The binder covers a surface of a DUF2237 domain-containing protein from Ustilaginomycotina that is built mostly of loops, with some strand and a short stretch of helix. The binder itself has 76 residues in three helices.

Target: MDRPLNVFGRPLTQCGTNPMTGFYRDGYCNTGTADGGSHTVAAVVSQKWLEFSASKGNDLRPILSDGCPWCLCVSRWKQSFDAFKRGELPKEGVPKVKLDATHQHALVVVSLEDLQGFAFEDGRGGSGAQDPARGGPIR

Starting binder: QSEFERLLRFARRILRRLRRLMPRAADPMDFDDTFQNILAAAEQLAERGGRRGRRALRRFRRAARRIRRRYRRLRQ

Computed backbone of the complex, before any changes:
Amino acid sequence: MDRPLNVFGRPLTQCGTNPMTGFYRDGYCNTGTADGGSHTVAAVVSQKWLEFSASKGNDLRPILSDGCPWCLCVSRWKQSFDAFKRGELPKEGVPKVKLDATHQHALVVVSLEDLQGFAFEDGRGGSGAQDPARGGPIR
Amino acid sequence: QSEFERLLRFARRILRRLRRLMPRAADPMDFDDTFQNILAAAEQLAERGGRRGRRALRRFRRAARRIRRRYRRLRQ
Repeated sequence: MDRPLNVFGRPLTQCGTNPMTGFYRDGYCNTGTADGGSHTVAAVVSQKWLEFSASKGNDLRPILSDGCPWCLCVSRWKQSFDAFKRGELPKEGVPKVKLDATHQHALVVVSLEDLQGFAFEDGRGGSGAQDPARGGPIR
Repeated sequence: QSEFERLLRFARRILRRLRRLMPRAADPMDFDDTFQNILAAAEQLAERGGRRGRRALRRFRRAARRIRRRYRRLRQ
């Protein structure tokens, strides 16, 4: 059974459902050959980013607000990251990234290191323990 | 104006934008984002508008998917 994998090579987790997001409209930042935009970055958008994105012709303010999870086209995330690097956008204008919910295909366009610099603080480092007897993989 | 009517006008506006992007070599990022945005707007219409909203969802979803099929053919 093929499961989509995140940027760490682990099962992709859900980005969010309120508002509903994802190329397949199921809350996952999953992708496939039909997804030309590669909506693989699980972002938590900010008001600053919403304003920035509107200035670039992608006005989401009628449907998103500060703090909303959203599966971004990877090029849109990179657009804001590049603007930050050029000094044109403050750091809070680059969406935070839910790394466990970000599809590994995002790494075709952006580096894991760059994404980690904007990690959303969702979970504190788990134990990292893998105990198959306690909670084996879902099949 | 109600929030539903405002959202409906937004959905109509982004559908028109999607249609304008289609016959030319549009920036793929703009098309794909605009497509996702109209699906999201249509879903919010359904959440807020009862039967009227559910009809709007079906209408916008169908129209957007038709435009995408044509866009993909023209980009071959």

Binder helix 2 makes most of the starting contacts, running past the target's R76, G37, W70 and R25, while helix 1 reaches the loop holding target P62 and I63. All structures and outcomes here are computed predictions, and binding was never measured. Each variant is compared with the parent, the best design up to that point. Swaps always name binder residues.

## Position 43

What does E43→R do on helix 2?

Predicted affinity decreases sharply. E43 forms a salt bridge with target R25, whereas the variant has no reliable docked position. Reversing the charge probably turns an attraction into a repulsion between arginines.

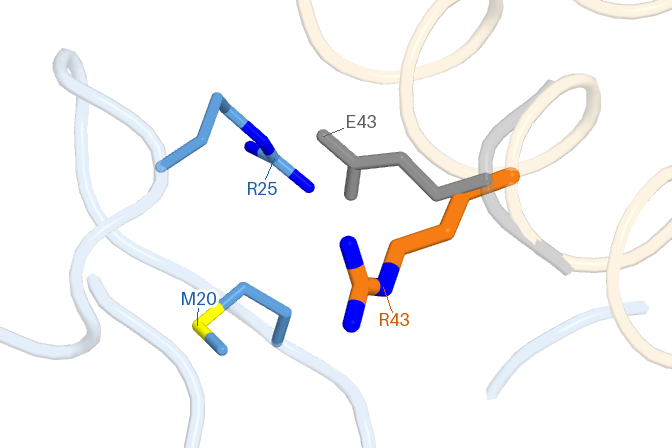
E43→R beside target M20 and R25, with the old side chain gray, the new one orange and target residues blue. The close-ups each come from a single predicted structure, whose polar contacts are dashed; the text follows the consensus of the predictions, so the two can differ.

## Position 32

How does D32→K, also on helix 2, fare?

It brings a large decrease in predicted affinity. D32 rests against target G36 and G37 and hydrogen-bonds to the G37 backbone. With lysine, the binder's placement becomes uncertain. A short carboxylate can accept hydrogen bonds from backbone NH groups, which a long, positive side chain cannot.

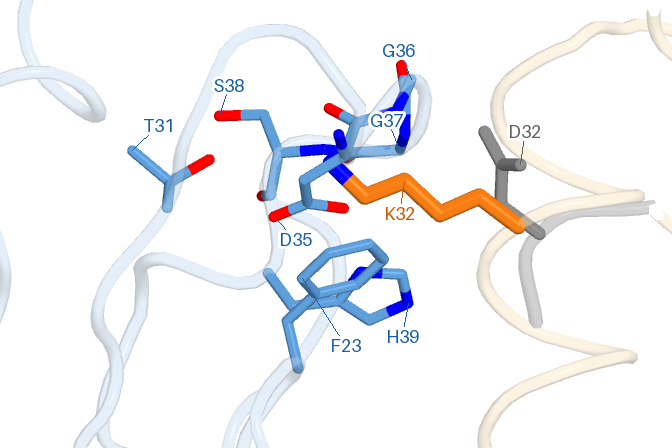
D32→K, overlaid on the parent's pose, near target D35, G36 and G37.

## Position 10

What follows from F10→Y on helix 1?

Predicted affinity increases greatly. Tyrosine keeps phenylalanine's packing against target P62 and I63 and adds a hydrogen bond to the backbone of target D59, so its hydroxyl likely anchors a ring that already fits. Elsewhere, binder P28 now meets target G36, and binder R72 meets target A34. This variant becomes the parent.

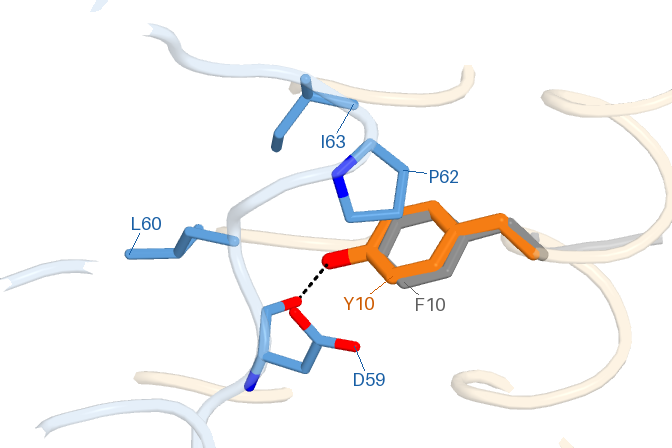
F10→Y with target D59, L60, P62 and I63.

## Positions 33 and 75

What happens with D33→G/R75→T?

Predicted affinity decreases steeply, and no dependable pose emerges. In the parent, D33 on helix 2 forms a salt bridge with target R76, hydrogen-bonds to H39 and lies against C73. Glycine offers none of this and can loosen a helix. R75, on helix 3, has no steady target contact, so D33→G is the likelier cause, though neither swap is tested alone.

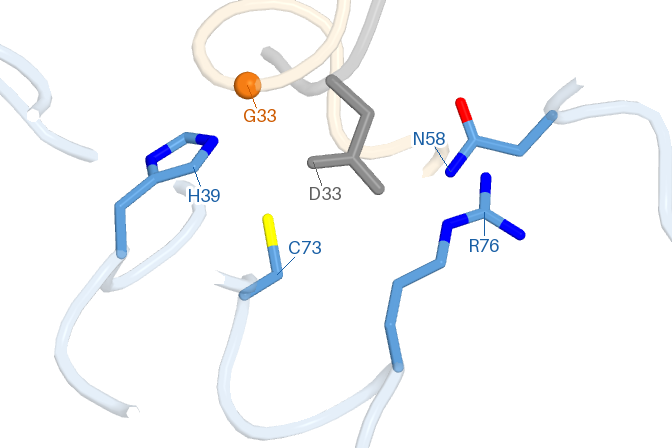
D33→G, overlaid on the parent's pose, near target H39, C73 and R76.

## Positions 33 and 44

How does D33→W/Q44→E compare?

The decrease in predicted affinity is large, with the docking left unresolved. Tryptophan puts a bulky, neutral ring where aspartate pairs with target R76. Farther along helix 2, Q44 touches target I63 and hydrogen-bonds to its backbone, and glutamate lacks glutamine's hydrogen-bond donor. Either swap could be responsible.

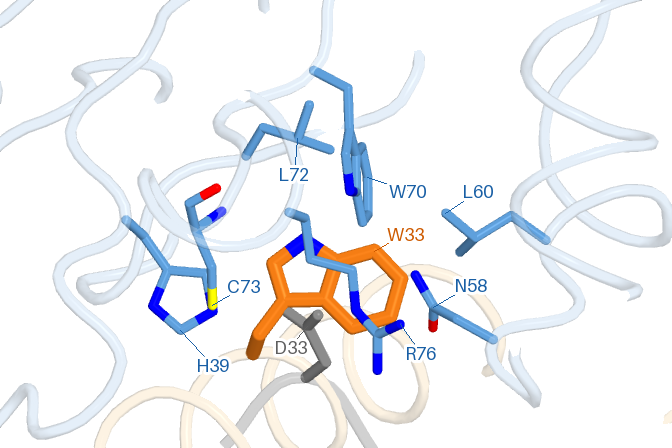
D33→W, overlaid on the parent's pose, among target H39, N58, W70 and R76.

## Positions 17 and 40

What is the effect of R17→L/A40→P?

Predicted affinity decreases markedly, and the binder finds no convincing position. R17 on helix 1 only grazes target G57, while A40 sits against target W70. Proline disrupts a helix's backbone hydrogen bonds, making A40→P within helix 2 the stronger suspect.

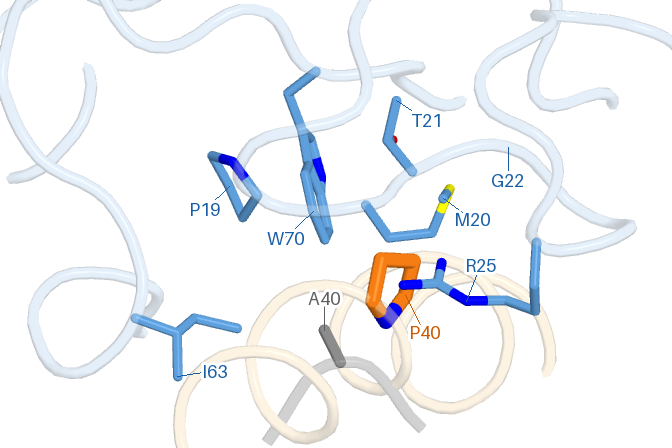
A40→P, overlaid on the parent's pose, near target R25, I63 and W70.

## Position 36

What does Q36→H do in the middle of helix 2?

Predicted affinity decreases. The parent's glutamine touches target F23. Histidine instead hydrogen-bonds to target R25 and the G22 backbone and lies against H39 and W70, while binder D33 loses target C73 and binder R72 loses target A34. The rigid ring may gain its contacts at the expense of the fit elsewhere.

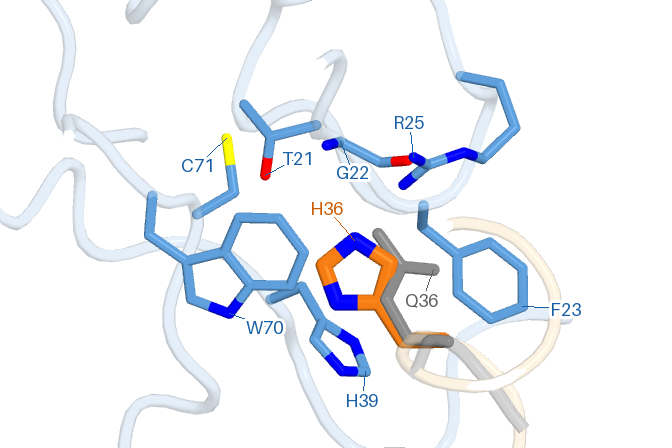
Q36→H among target G22, F23, R25, H39 and W70.

## Positions 30 and 72

How does D30→N/R72→Y fare?

This pair decreases predicted affinity. On helix 2, D30's salt bridge with target R76 becomes a neutral hydrogen bond, probably a weaker link. On helix 3, R72's packing against target A34 gives way to a tyrosine that only brushes G36. Contacts also shift around binder positions 28 to 33, and the two swaps' effects cannot be separated.

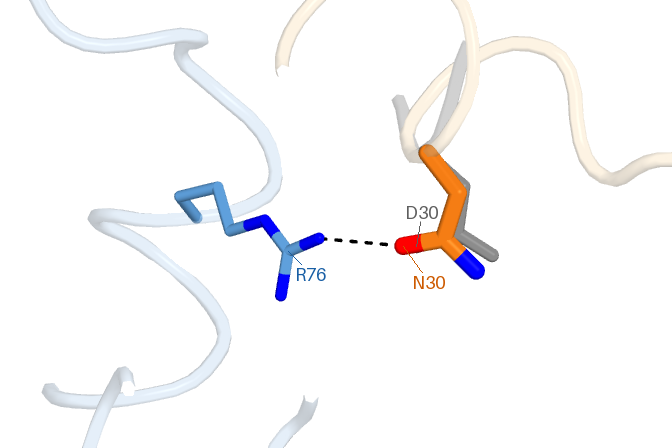
D30→N beside target R76.

## Position 43 again

What follows from E43→I?

A large decrease in predicted affinity results. Isoleucine still touches target R25 but cannot form the salt bridge, and binder L39 loses its own contact with that arginine. Together with E43→R, this suggests that the position needs negative charge, and that avoiding repulsion is not enough.

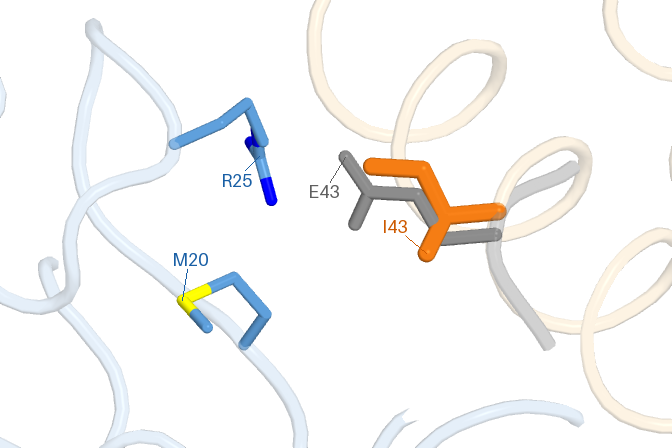
E43→I beside target M20 and R25.

## Positions 33 and 43

What happens with D33→N/E43→Y?

Predicted affinity decreases heavily. N33 and Y43 still rest against target R76 and R25, respectively, but both salt bridges are gone, as is the hydrogen bond to target H39. Binder P28 and L39 also lose contacts. The missing charges are the likely cause, in unknown proportions.

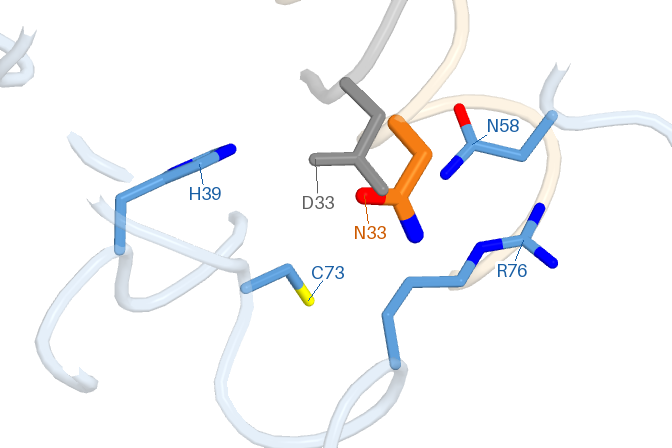
D33→N with target H39, N58, C73 and R76.

## Position 39

How does L39→W on helix 2 compare?

Here predicted affinity decreases substantially. Both side chains lie against target R25, and the only contact lost is between binder P28 and target G36. That hardly explains so large an effect, although the bigger ring may shift how the helix sits.

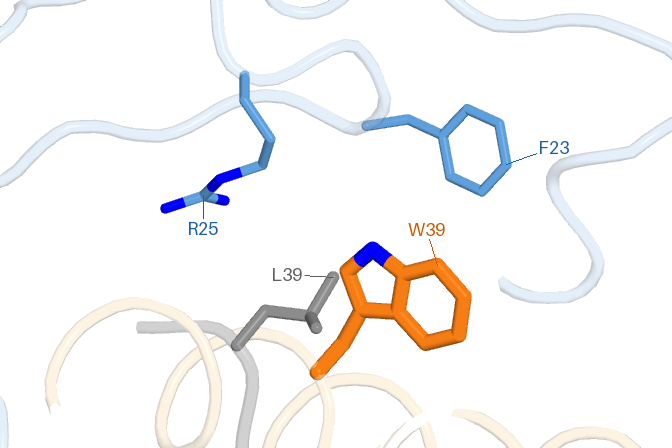
L39→W beside target F23 and R25.

## Positions 17 and 32

What is the effect of R17→E/D32→E?

Predicted affinity decreases. In this parent, D32 hydrogen-bonds to the backbone of target G36 and G37, despite the like charge of nearby target D35. Glutamate merely touches G36, suggesting that length matters as well as charge. Binder R68 also loses a hydrogen bond to the target A34 backbone. E17 gives up a faint contact with target G57 and may contribute too.

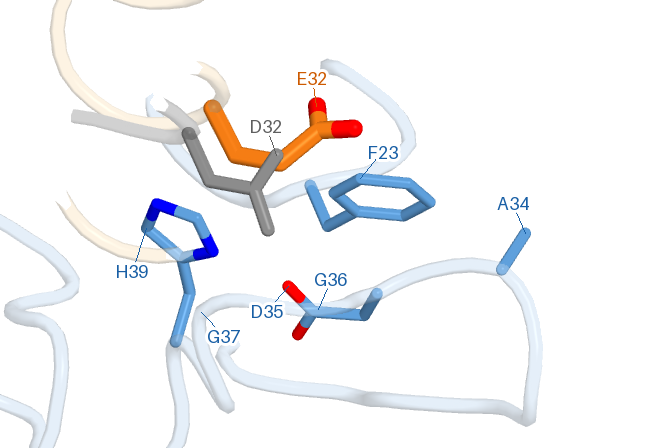
D32→E near target A34, D35, G36 and G37.

## Positions 36 and 68

What does Q36→M/R68→H do?

Predicted affinity increases. Where glutamine touches target F23, methionine nestles among G22, F23, H39 and W70. Its flexible, nonpolar chain may suit these rings better than histidine does. On helix 3, H68 keeps arginine's hydrogen bond to the target A34 backbone and adds packing there. Binder F35 also gains contact with target F23. Neither swap can be credited alone, and both join Y10 in the new parent.

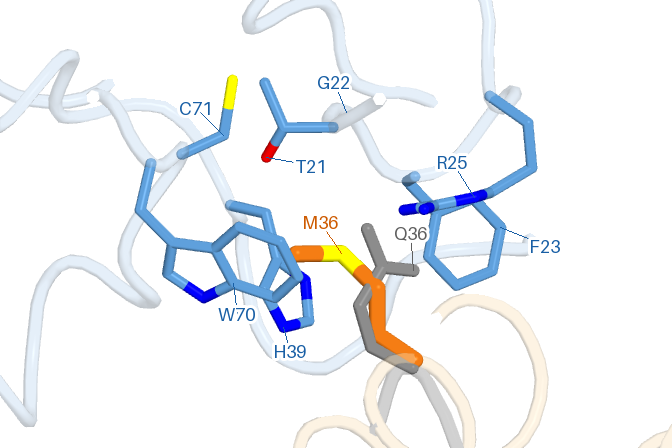
Q36→M among target G22, F23, H39 and W70.

## Positions 3 and 35

How does E3→P/F35→Y fare?

Predicted affinity is essentially unchanged, so the parent stays. Position 3, at the start of helix 1, has no steady target contact with either residue. On helix 2, tyrosine lies against target F23 just as phenylalanine does.

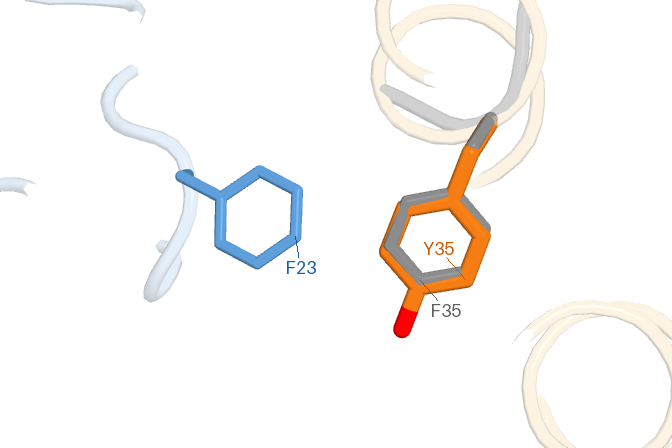
F35→Y, from the double swap, beside target F23.

## Position 35

What about F35→Y alone?

Predicted affinity again holds steady, and the swap is not kept. The ring stays on target F23, which binder D32 and H68 now also touch. Unlike at position 10, the added hydroxyl finds no hydrogen-bond partner on the target.

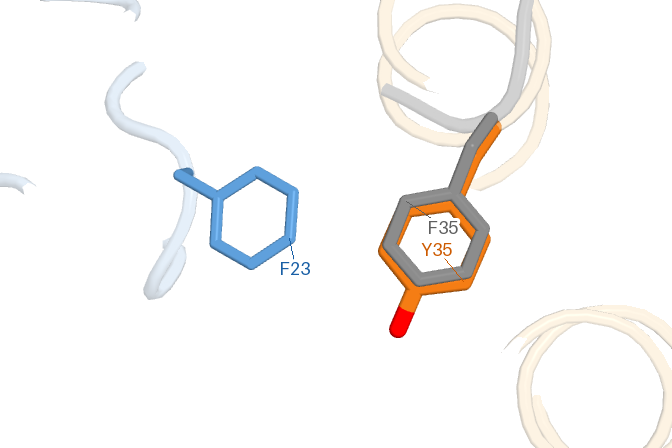
F35→Y, as a single swap, beside target F23.

## Position 28

What follows from P28→Q near the start of helix 2?

The swap decreases predicted affinity. Proline's packing against target G36 is replaced by a hydrogen bond to that residue's backbone. However, binder D32 loses its own bond to G36, and binder M36 loses target W70. Glutamine may displace a better arrangement.

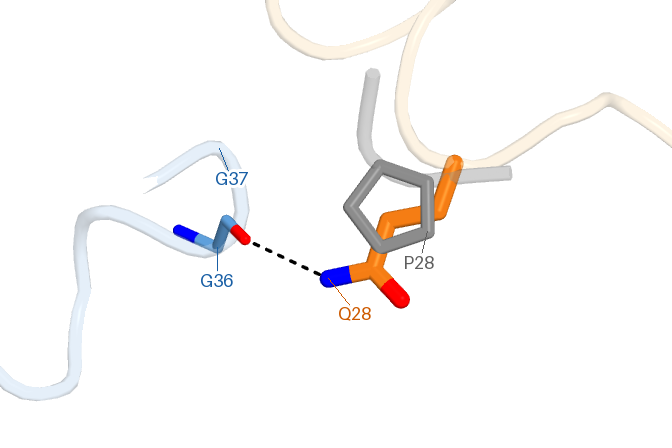
P28→Q beside target G36 and G37.

## Position 60

What happens with F60→L on helix 3?

Predicted affinity stays about level, and the parent is retained. Neither side chain makes steady contact with the target, which fits the lack of effect.

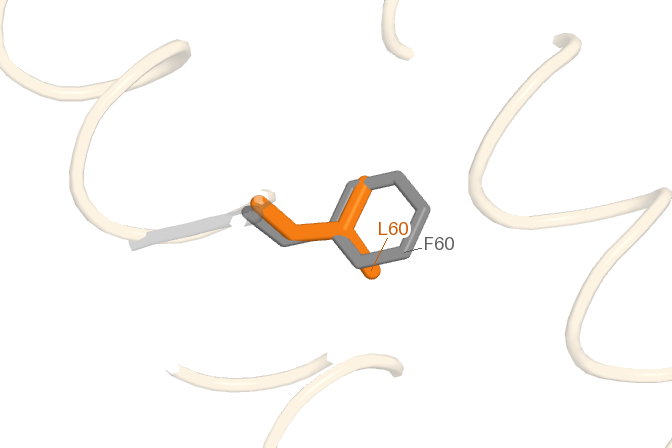
F60→L, with no target residue close enough to draw.

## The resulting design

The best design carries F10→Y/Q36→M/R68→H. Its interface is confidently modelled, and its predicted affinity is far above that of the starting binder.

Final binder: QSEFERLLRYARRILRRLRRLMPRAADPMDFDDTFMNILAAAEQLAERGGRRGRRALRRFRRAARRIHRRYRRLRQ

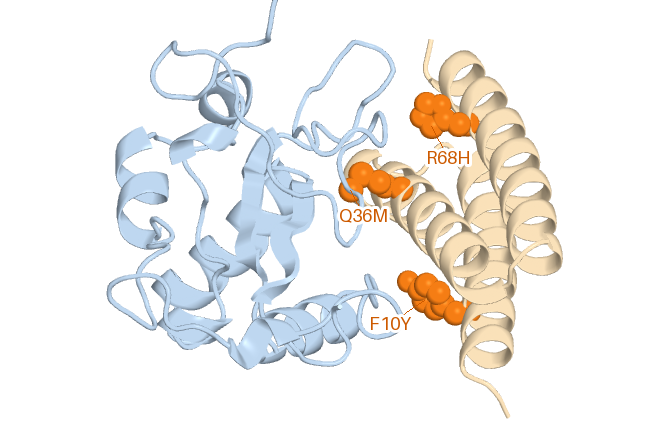
The final complex, with the target pale blue, the binder pale orange and side chains that differ from the start as orange spheres.

## What this target wants

The predictions favor acidic side chains facing the target's arginines: binder E43 for R25, and binder D30 and D33 for R76, although those aspartates are changed only alongside other swaps. They also favor a short aspartate at binder position 32, where it reaches the backbone of target G36 and G37.

At binder position 10, tyrosine is preferred, combining packing on target P62 and I63 with a bond to the D59 backbone. Methionine at 36, among the target's aromatic rings, and histidine at 68, against target A34, are favored as a pair. The best design also keeps binder P28, L39, A40 and Q44, while position 35 accepts phenylalanine or tyrosine.

The predictions argue against neutralizing or reversing the interface acids, lengthening position 32, or placing histidine at 36, tryptophan at 39 or, probably, proline at 40. A new hydrogen bond appears most useful when the surrounding contacts survive.